Substitutions in a nanobody against a rhodanese domain-containing protein

The target is a rhodanese domain-containing protein from a Marinimicrobia bacterium, possibly only one domain of it: MFKKKAYFKCISITEAKAVIKSKNAAFVDIRDESSFSNSHIPNAIHLTKNNMDSFLKNKNKYDHLIVYCYHGILSRDAAEFFIKQGFKNVYSLNGGFSEYAQTQTELQRNNEAKEIL
The binder is a nanobody (VHH), and this is its starting sequence: QVQLVESGGGLVQPGGSLRLSCAASGSTSRYSAKGWYRQAPGKQRELVAHISVSGRTNYADSVKGRFTISRDNAKNTVYLQMNSLKPEDTAVYYCNEESMFGDPDGDPDSPGYGSWGQGTQVTVSS

Modelled complex:
Amino acid sequence: MFKKKAYFKCISITEAKAVIKSKNAAFVDIRDESSFSNSHIPNAIHLTKNNMDSFLKNKNKYDHLIVYCYHGILSRDAAEFFIKQGFKNVYSLNGGFSEYAQTQTELQRNNEAKEIL
Amino acid sequence: QVQLVESGGGLVQPGGSLRLSCAASGSTSRYSAKGWYRQAPGKQRELVAHISVSGRTNYADSVKGRFTISRDNAKNTVYLQMNSLKPEDTAVYYCNEESMFGDPDGDPDSPGYGSWGQGTQVTVSS
């Protein structure tokens, strides 16, 4: 019996904001402990070597996983791995946490500029 | 800390075969991408073969059809089967491992990220 191949998608921050509103959707942060503790996407699951096996056993809890790393490169391989483990919809966040953080700073600047007028 | 030990290098005639092995310490090595690189004297280290954490393989054009990368996650070992060896394949071969998780000491997206072995010499000569 042949297994059907599944695909992950690379998505922007804007697309991720739409996906996260779906039922059983989660961000997955695969960065190191110090980076995660310093700042991460709100409500992200910190996935590490130590909790990976437990996470894999609970894959049916998730309909959408948005995986991110520092810059969006490592998360592509991780996303493909999760697809092959049987997760339903898996995404890699383009630009990783670095671009997410930059986008949040720019939104704050734009809001402050509008208030000055 | 991951330690990588290559073995299986040696002297072989053109057209011959060798199988390189790279054993990694640590039970979590199964969550890492693995690769074989080589460096001939006076040249830069180049990718030979790569296997992702999901098992997708990639090869340098010069070795496609002759070399096969594989992994045994139960043994934390990656292999390079080298067939139809040519004098141009003479180099030191290095094993590399890149965790799919972040490393507290480095940026996984930067050059040189991951753990490296010490290398094993492969010589293809008459």
């Amino acid at each position: 019996m042949f297994k059907k191949k599944a695909y992950f998608k690379c998505i922007s921050i804007t697309e991720a904001k739409a996906v996260i509103k779906s039922k059983n959707a989660a961000f997955v942060d695969i960065r190191d402990e110090s980076s995660f503790s310093n700042s991460h996407i709100p409500n992200a699951i910190h996935l590490t070597k130590n909790n990976m096996d437990s996470f894999l056993k609970n894959k049916n809890k998730y309909d959408h996983l948005i995986v991110y790393c520092y810059h969006g490169i490592l998360s592509r391989d991780a996303a493909e791995f999760f697809i092959k483990q049987g997760f339903k919809n898996v995404y890699s966040l383009n630009g990783g946490f670095s671009e997410y953080a930059q986008t949040q700073t720019e939104l704050q600047r734009n809001n402050e500029a509008k208030e000055i007028l | 800390q991951v330690q990588l030990v290559e073995s299986g290098g040696g002297l072989v005639q053109p057209g011959g075969s060798l199988r390189l092995s790279c054993a990694a310490s640590g039970s979590t090595s199964r969550y890492s991408a693995k690769g074989w690189y080589r460096q001939a004297p006076g040249k830069q280290r180049e990718l030979v073969a790569h296997i992702s954490v999901s098992g997708r393989t990639n090869y340098a054009d010069s070795v496609k059809g002759r070399f096969t990368i594989s992994r045994d996650n139960a043994k934390n070992t990656v292999y390079l089967q080298m067939n139809s060896l040519k004098p141009e394949d003479t180099a030191v071969y290095y094993c590399n491992e890149e965790s799919m998780f972040g490393d507290p000491d480095g940026d996984p997206d930067s050059p040189g990220y991951g753990s490296w072995g010490q290398g094993t010499q492969v010589t293809v000569s008459s």
Every structure and every verdict on binding below was computed, not measured at the bench. Residues are numbered sequentially along each chain.

1. The first mutant combined p.Phe101Leu, p.Pro104Ser and p.Asp105Pro, all in CDR3. Phe101 had lain against the target's Leu47, Thr48, Lys49 and Met52, and Pro104 against its Asp32; Asp105 had no steady contact. Once the triple variant was adopted, the binder was predicted to hold the target more tightly, so all three were carried forward. Leu101 kept most of the old contacts and added Ile30, while Ser104 and Pro105 touched nothing steadily. Other contacts were lost, so the contacts don't explain the gain or say which substitution earned it.

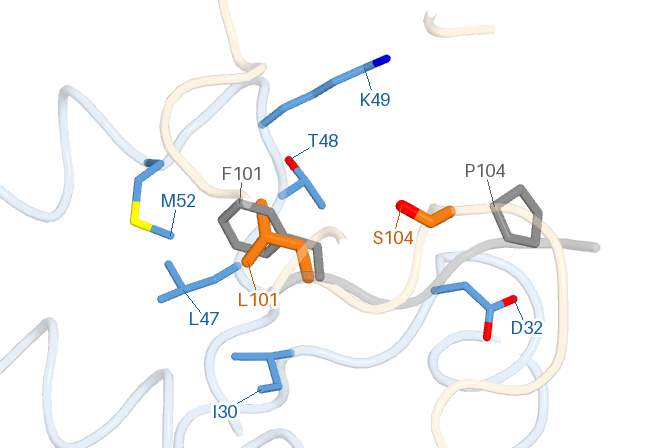
Close-up of p.Phe101Leu and p.Pro104Ser with target residues Ile30, Asp32, Leu47, Thr48, Lys49 and Met52; old side chains are gray, new ones orange and the target's residues blue. The close-ups each come from a single predicted structure, whose polar contacts are dashed; only those that persist from model to model count as bonds in the text.

2. Next came p.Tyr31Ile in CDR1 with p.Pro108Ile in CDR3. Tyr31 had sat on the target's Met52 and Phe81 and hydrogen-bonded to its Asp53; Pro108 had rested on Tyr70. The double variant should bind the target far less tightly than the best design so far, by prediction, and was dropped. The model gave no trustworthy placement, so there are no new contacts to read. One likely factor is that isoleucine cannot make tyrosine's side-chain hydrogen bond to Asp53.

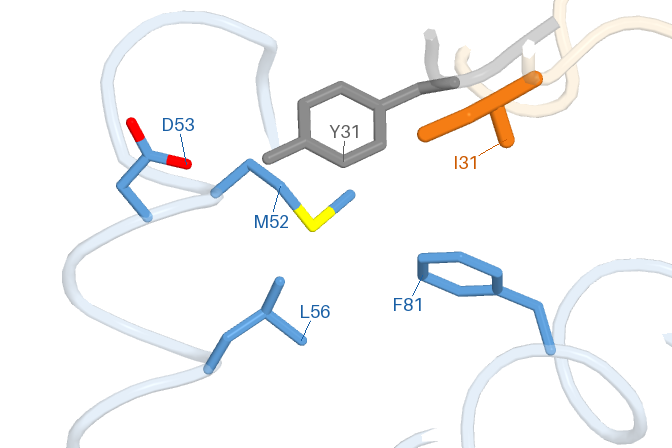
Close-up of p.Tyr31Ile with target residues Met52, Asp53, Leu56 and Phe81.

3. This mutant paired p.Ser54Ala in CDR2 with p.Met100Phe in CDR3. Ser54 had hydrogen-bonded to the target's Glu80 and also touched Lys84; Met100 had sat on Ala78 and Phe81. Predicted binding after the two substitutions remained comparable, and neither was kept. Phe100 reached more of the target, adding Ile30, Met52, Leu74 and Asp77, as its larger side chain would allow. But Tyr31 lost its hydrogen bond to Asp53, and Asp109 its contact with His71, which may have cancelled the benefit.

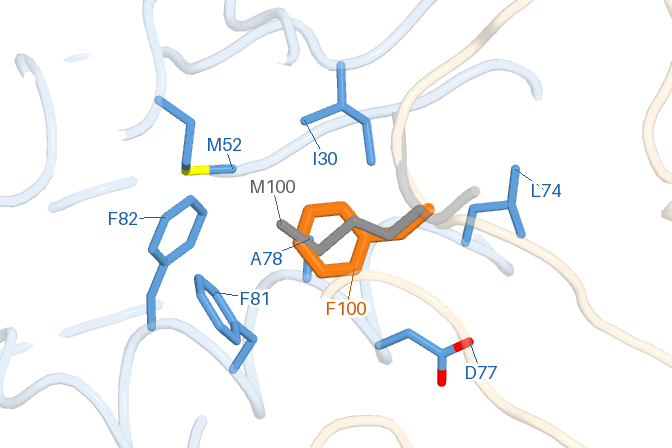
Close-up of p.Met100Phe with target residues Ile30, Met52, Leu74, Asp77, Ala78, Phe81 and Phe82.

4. Here p.Ser54Ala returned, now with p.Thr28Ser in CDR1. Thr28 had touched the target's Lys49, and Ser54 had the same contacts with Glu80 and Lys84 as before. The predicted affinity conferred by the pair exceeded that of the best design so far, and both were carried forward. Ser28 made no steady contact, whereas Ala54 lay against Glu80 and Phe81. Alanine's nonpolar side chain probably suits Phe81, but the pairing leaves the credit unassigned.

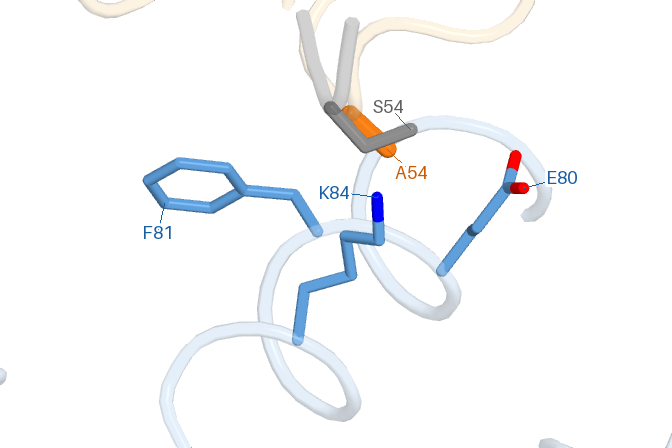
Close-up of p.Ser54Ala with target residues Glu80, Phe81 and Lys84.

5. Three substitutions came together: p.Val53Thr and p.Arg56His in CDR2, and p.Leu101Val in CDR3. Val53 had packed against the target's Asp77 and Phe81, Arg56 had formed salt bridges with Asp77 and Glu80, and Leu101 had covered Ile30, Leu47, Thr48, Lys49 and Met52. Once this variant was adopted, the binder was predicted to grip the target more loosely, and it was set aside. Thr53 gained hydrogen bonds to Asp77, but His56 reached only Glu80 and the shorter Val101 lost Met52. Weaker charge pairing at position 56 may have contributed.

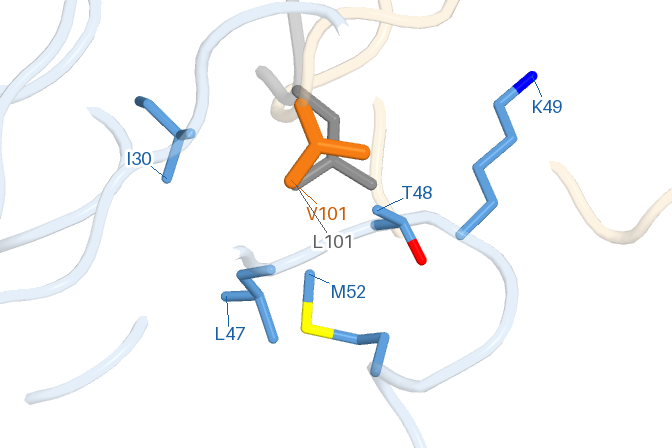
Close-up of p.Leu101Val with target residues Ile30, Leu47, Thr48, Lys49 and Met52.

6. Two CDR3 positions changed in p.Pro108Tyr with p.Tyr113Ser. Pro108 had rested on the target's Tyr70, and Tyr113 had only grazed Leu74. The variant should bind about as well as the best design so far, according to the prediction, and was not carried forward. Tyr108 turned up against His71, and Ser113 touched nothing steadily. New backbone hydrogen bonds from Gly102 and Asp103 to Ile30 may have offset the contacts lost elsewhere in the loop.

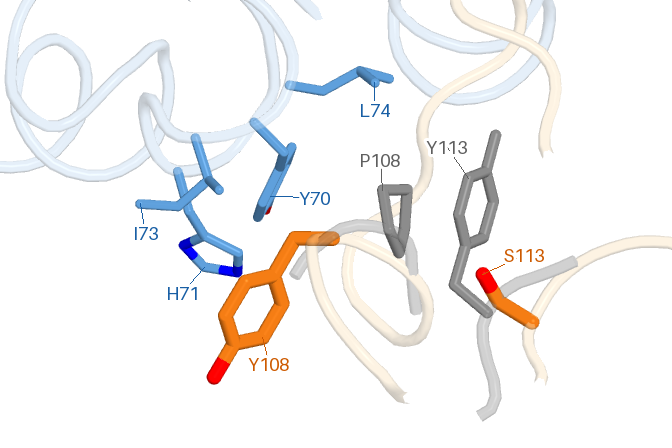
Close-up of p.Pro108Tyr and p.Tyr113Ser with target residues Tyr70, His71, Ile73 and Leu74.

7. This mutant joined p.Arg56Phe to p.Pro108Thr. Arg56 had bridged to the target's Asp77 and Glu80, and Pro108 had touched Tyr70. Predicted binding of the target deteriorated, and the best design so far stayed as it was. Phe56 still lay against Glu80, while Thr108 had no steady contact. Phenylalanine carries no charge, so it probably could not replace arginine's pairing with two acidic residues.

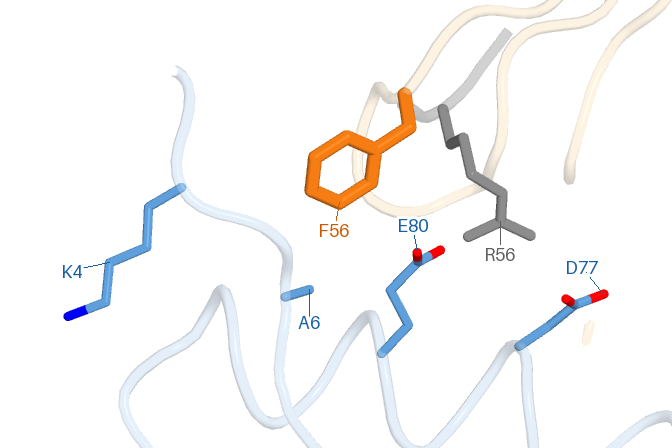
Close-up of p.Arg56Phe with target residues Lys4, Ala6, Asp77 and Glu80.

8. Histidine was tried again at position 56, as p.Arg56His with p.Asp103Tyr. Arg56 had the same two salt bridges, and Asp103 had barely met the target's Lys49. The affinity conferred by the pair was predicted to trail that of the best design so far, and both were dropped. His56 kept a hydrogen bond to Glu80 but lost Asp77, and Tyr103 only brushed Leu74. The whole binder also shifted, and Pro108 left Tyr70. Histidine's weaker positive charge is a plausible part of the cause.

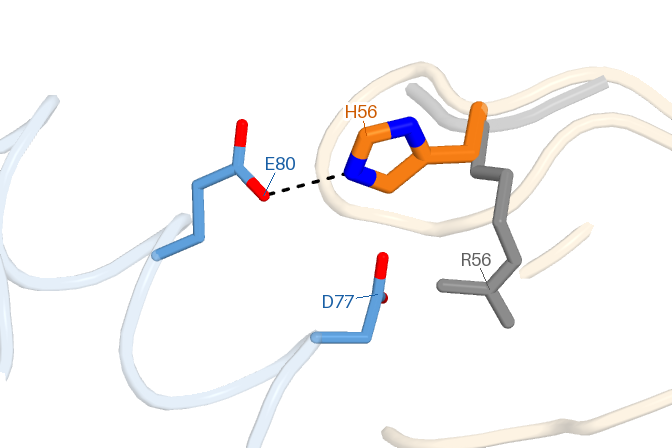
Close-up of p.Arg56His with target residues Asp77 and Glu80, the old binder laid onto the new pose.

9. The next mutant carried p.Ala54Glu and p.Asp109Ser. Ala54 had packed against the target's Glu80 and Phe81, and Asp109 against His71. Once the variant was adopted, the binder was predicted to hold the target much more loosely, and it was rejected. Glu54 touched Glu80, Phe81 and Lys84, and Ser109 nothing steadily. The binder shifted, costing Arg30 its salt bridge and Tyr31 its hydrogen bond, both with Asp53. Repulsion between Glu54 and the target's Glu80 probably played a part.

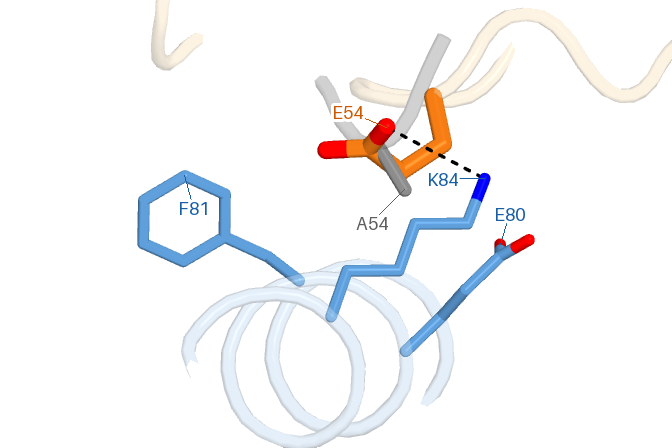
Close-up of p.Ala54Glu with target residues Glu80, Phe81 and Lys84.

10. Here p.Ala54Ser restored the starting residue, alongside p.Asp103Gly. Ala54 had lain on the target's Glu80 and Phe81, and Asp103 had barely met Lys49. The variant should bind less tightly than the best design so far, the prediction said, so neither substitution was kept. Ser54 hydrogen-bonded to Glu80 and touched Lys84, but no longer Phe81; Gly103 formed a backbone hydrogen bond with Asp32. A polar serine may suit the spot beside Phe81 less well than alanine.

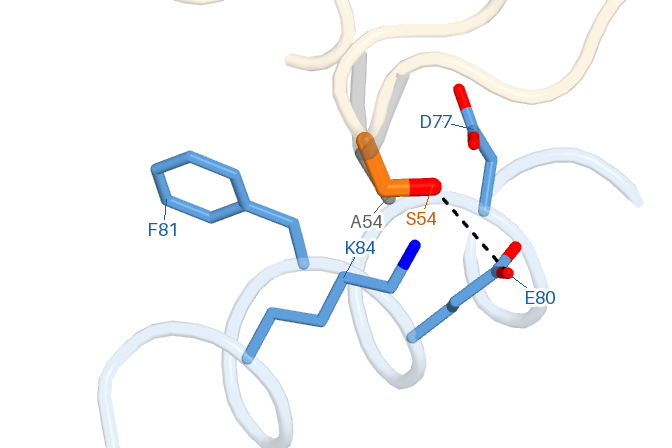
Close-up of p.Ala54Ser with target residues Asp77, Glu80, Phe81 and Lys84.

11. Two CDR2 substitutions followed, p.Ala54Gln and p.Arg56Asn. Ala54 still packed on the target's Glu80 and Phe81, and Arg56 still bridged to Asp77 and Glu80. Predicted binding deteriorated badly, and the best design so far was unchanged. Gln54 added contact with Lys84, while Asn56 kept only a hydrogen bond to Glu80. Losing arginine's charge beside two acids is the likelier problem, though the pair cannot be separated.

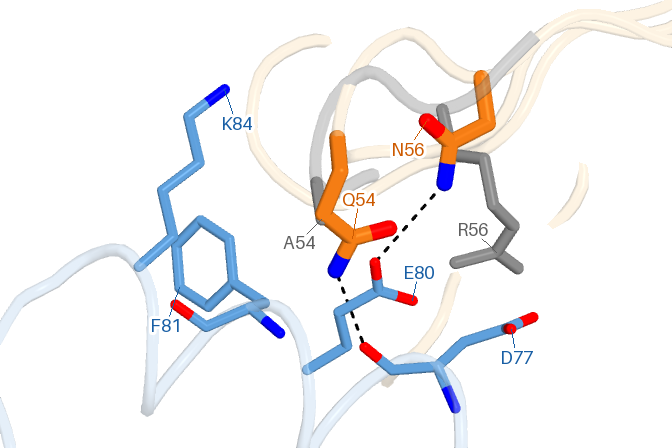
Close-up of p.Ala54Gln and p.Arg56Asn with target residues Asp77, Glu80, Phe81 and Lys84.

12. This one combined p.Tyr31Leu with p.Gly102Leu. Tyr31 had packed on the target's Met52, Leu56 and Phe81 and hydrogen-bonded to Asp53; Gly102 had offered a backbone hydrogen bond to Tyr70. The predicted affinity of the pair trailed that of the best design so far, and it was dropped. Leu31 kept Met52 and Phe81 but not the rest, and Leu102 packed on Tyr70 and Leu74. Leucine has no hydroxyl for Asp53, which may explain some of the loss.

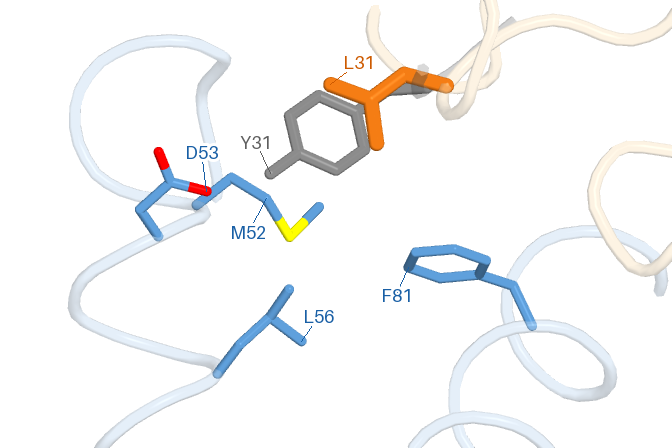
Close-up of p.Tyr31Leu with target residues Met52, Asp53, Leu56 and Phe81.

13. Next were p.Ser52Ala and p.Val53Glu in CDR2. Ser52 had scarcely met the target's Glu80, and Val53 had packed on Asp77 and Phe81. Once both were adopted, the binder was predicted to bind far more loosely, and they were discarded. Ala52 made no steady contact, Glu53 kept only Phe81, and Arg56 lost its salt bridge with Asp77. A negative side chain near Asp77 was probably unwelcome.

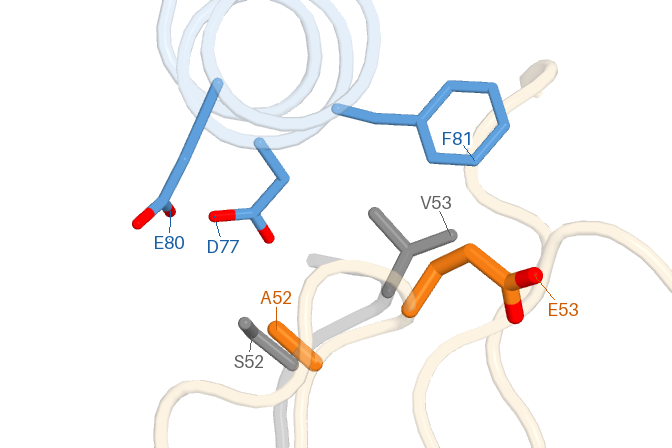
Close-up of p.Val53Glu and p.Ser52Ala with target residues Asp77, Glu80 and Phe81.

14. This mutant held p.Tyr31Lys and p.Leu101Met. Tyr31 had its contacts with the target's Met52, Asp53, Leu56 and Phe81, and Leu101 its five, from Ile30 to Met52. The variant should bind far less tightly than the best design so far, by prediction, and was not kept. Again the model offered no reliable placement. Lysine could in principle pair with Asp53, but it lacks an aromatic ring to set against the nonpolar neighbors, a possible reason.

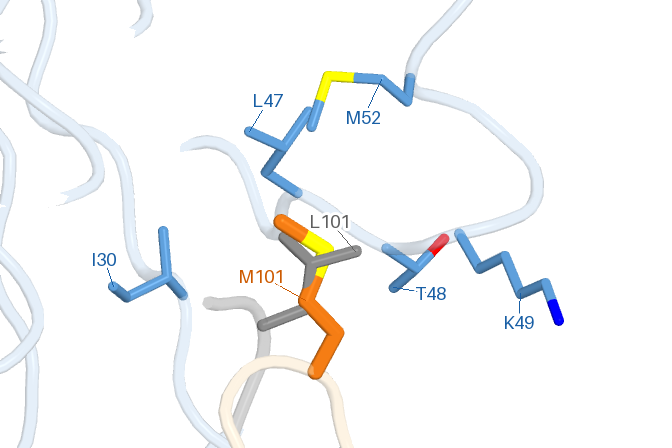
Close-up of p.Leu101Met with target residues Ile30, Leu47, Thr48, Lys49 and Met52.

15. Two acids entered CDR3 as p.Leu101Glu and p.Gly102Asp. Leu101 had covered the same five target residues, and Gly102 had hydrogen-bonded through its backbone to Tyr70. Predicted binding deteriorated sharply, and both were dropped. The binder shifted: Glu101 moved to Arg31 and Asp32, while Asp102 hydrogen-bonded to Tyr70's backbone through its side chain. A charged glutamate is presumably a poor replacement for leucine beside Leu47 and Met52.

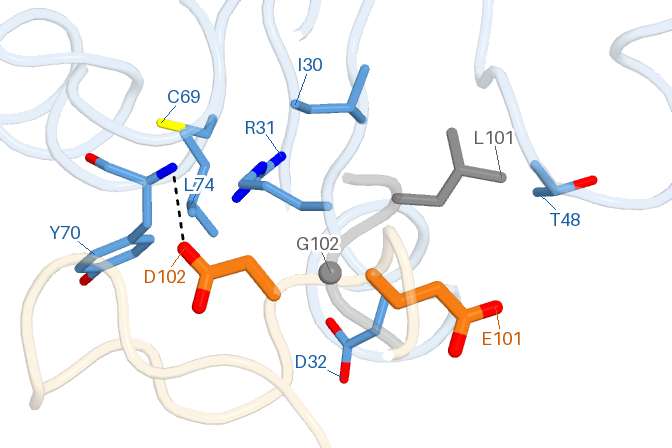
Close-up of p.Leu101Glu and p.Gly102Asp with target residues Ile30, Arg31, Asp32, Thr48, Cys69, Tyr70 and Leu74.

16. Isoleucine was placed at two positions, p.Val53Ile and p.Leu101Ile. Val53 had packed on the target's Asp77 and Phe81, and Leu101 on its usual five residues. The affinity conferred by the pair was predicted to trail that of the best design so far, and neither was retained. Ile53 kept both contacts, and Ile101 lost only Ile30, while other contacts were gained. The contacts don't really explain the decline.

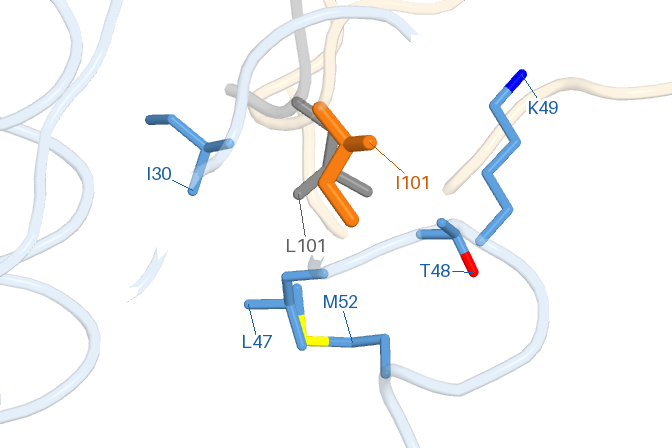
Close-up of p.Leu101Ile with target residues Ile30, Leu47, Thr48, Lys49 and Met52.

17. This mutant combined p.Val53Met with p.Met100Lys. Val53 had its contacts with the target's Asp77 and Phe81, and Met100 had packed on Met52, Ala78 and Phe81. Once the pair was adopted, the binder was predicted to hold the target more tightly, and both were carried forward. The binder shifted. Met53 packed on Ala78 and Phe81, with a backbone hydrogen bond to Asp77, and Lys100 moved to Asp32, where opposite charges probably help. Ser52 and Ala54 gained hydrogen bonds to Asp77, though Arg56 lost its bridge there.

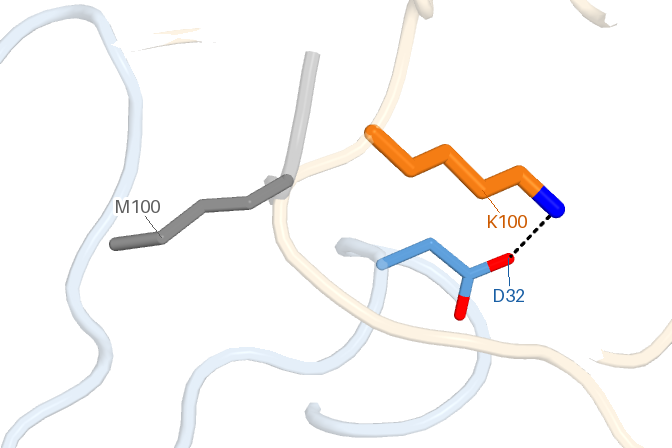
Close-up of p.Met100Lys with target residue Asp32, the old binder laid onto the new pose.

18. Here p.Pro108Tyr came back, with p.Pro111Gly. Pro108 now touched the target's His71, and Pro111 had no steady contact. The variant should bind about as well as the best design so far, on the prediction, and was not carried forward. Neither new residue made steady contact. Ser104 gained a hydrogen bond to Asp32 while Lys100 lost its contact there, a trade that may have balanced out.

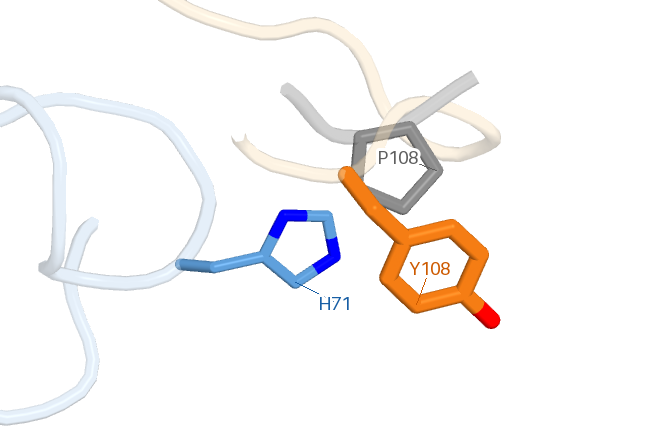
Close-up of p.Pro108Tyr with target residue His71.

The overall best is therefore the design from mutant 17, predicted to bind far better than the start, with moderate confidence in its interface: QVQLVESGGGLVQPGGSLRLSCAASGSSSRYSAKGWYRQAPGKQRELVAHISMAGRTNYADSVKGRFTISRDNAKNTVYLQMNSLKPEDTAVYYCNEESKLGDSPGDPDSPGYGSWGQGTQVTVSS

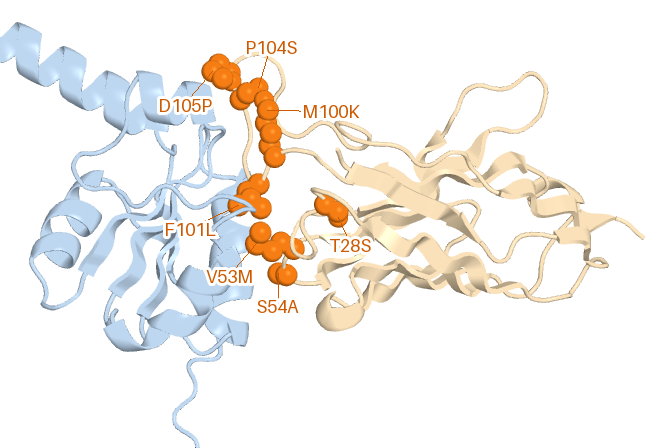
The whole final complex, target pale blue and binder pale orange, with side chains that differ from the start shown as orange spheres.

What does this target want from a binder? The predictions favor an aromatic residue with a hydroxyl at position 31, set among the target's Met52, Leu56 and Phe81 and bonded to Asp53; isoleucine, leucine and lysine all came out worse, each alongside another substitution. Position 56 favors arginine, facing Glu80; histidine, phenylalanine and asparagine all lost ground, again never alone. Arg30, paired with Asp53, was never varied.

Position 54 seems to want something small. Alanine is in the best design, serine was mixed, and the mutants with glutamate or glutamine fell far behind. At 53, methionine over Ala78 and Phe81 is favored, while glutamate looks like one to avoid near Asp77. Position 101 favors leucine against Leu47, Thr48 and Met52: valine, isoleucine, methionine and glutamate all appeared in weaker mutants, glutamate's among the worst. Lysine at 100 suits the acidic Asp32, though its gain came together with Met53. Position 108 looks tolerant, since tyrosine for proline changed little in two pairings.

In short, the predictions favor nonpolar side chains over the Met52 and Phe81 surface, positive charge facing the target's acids, and no added acids at 53, 54 or 101.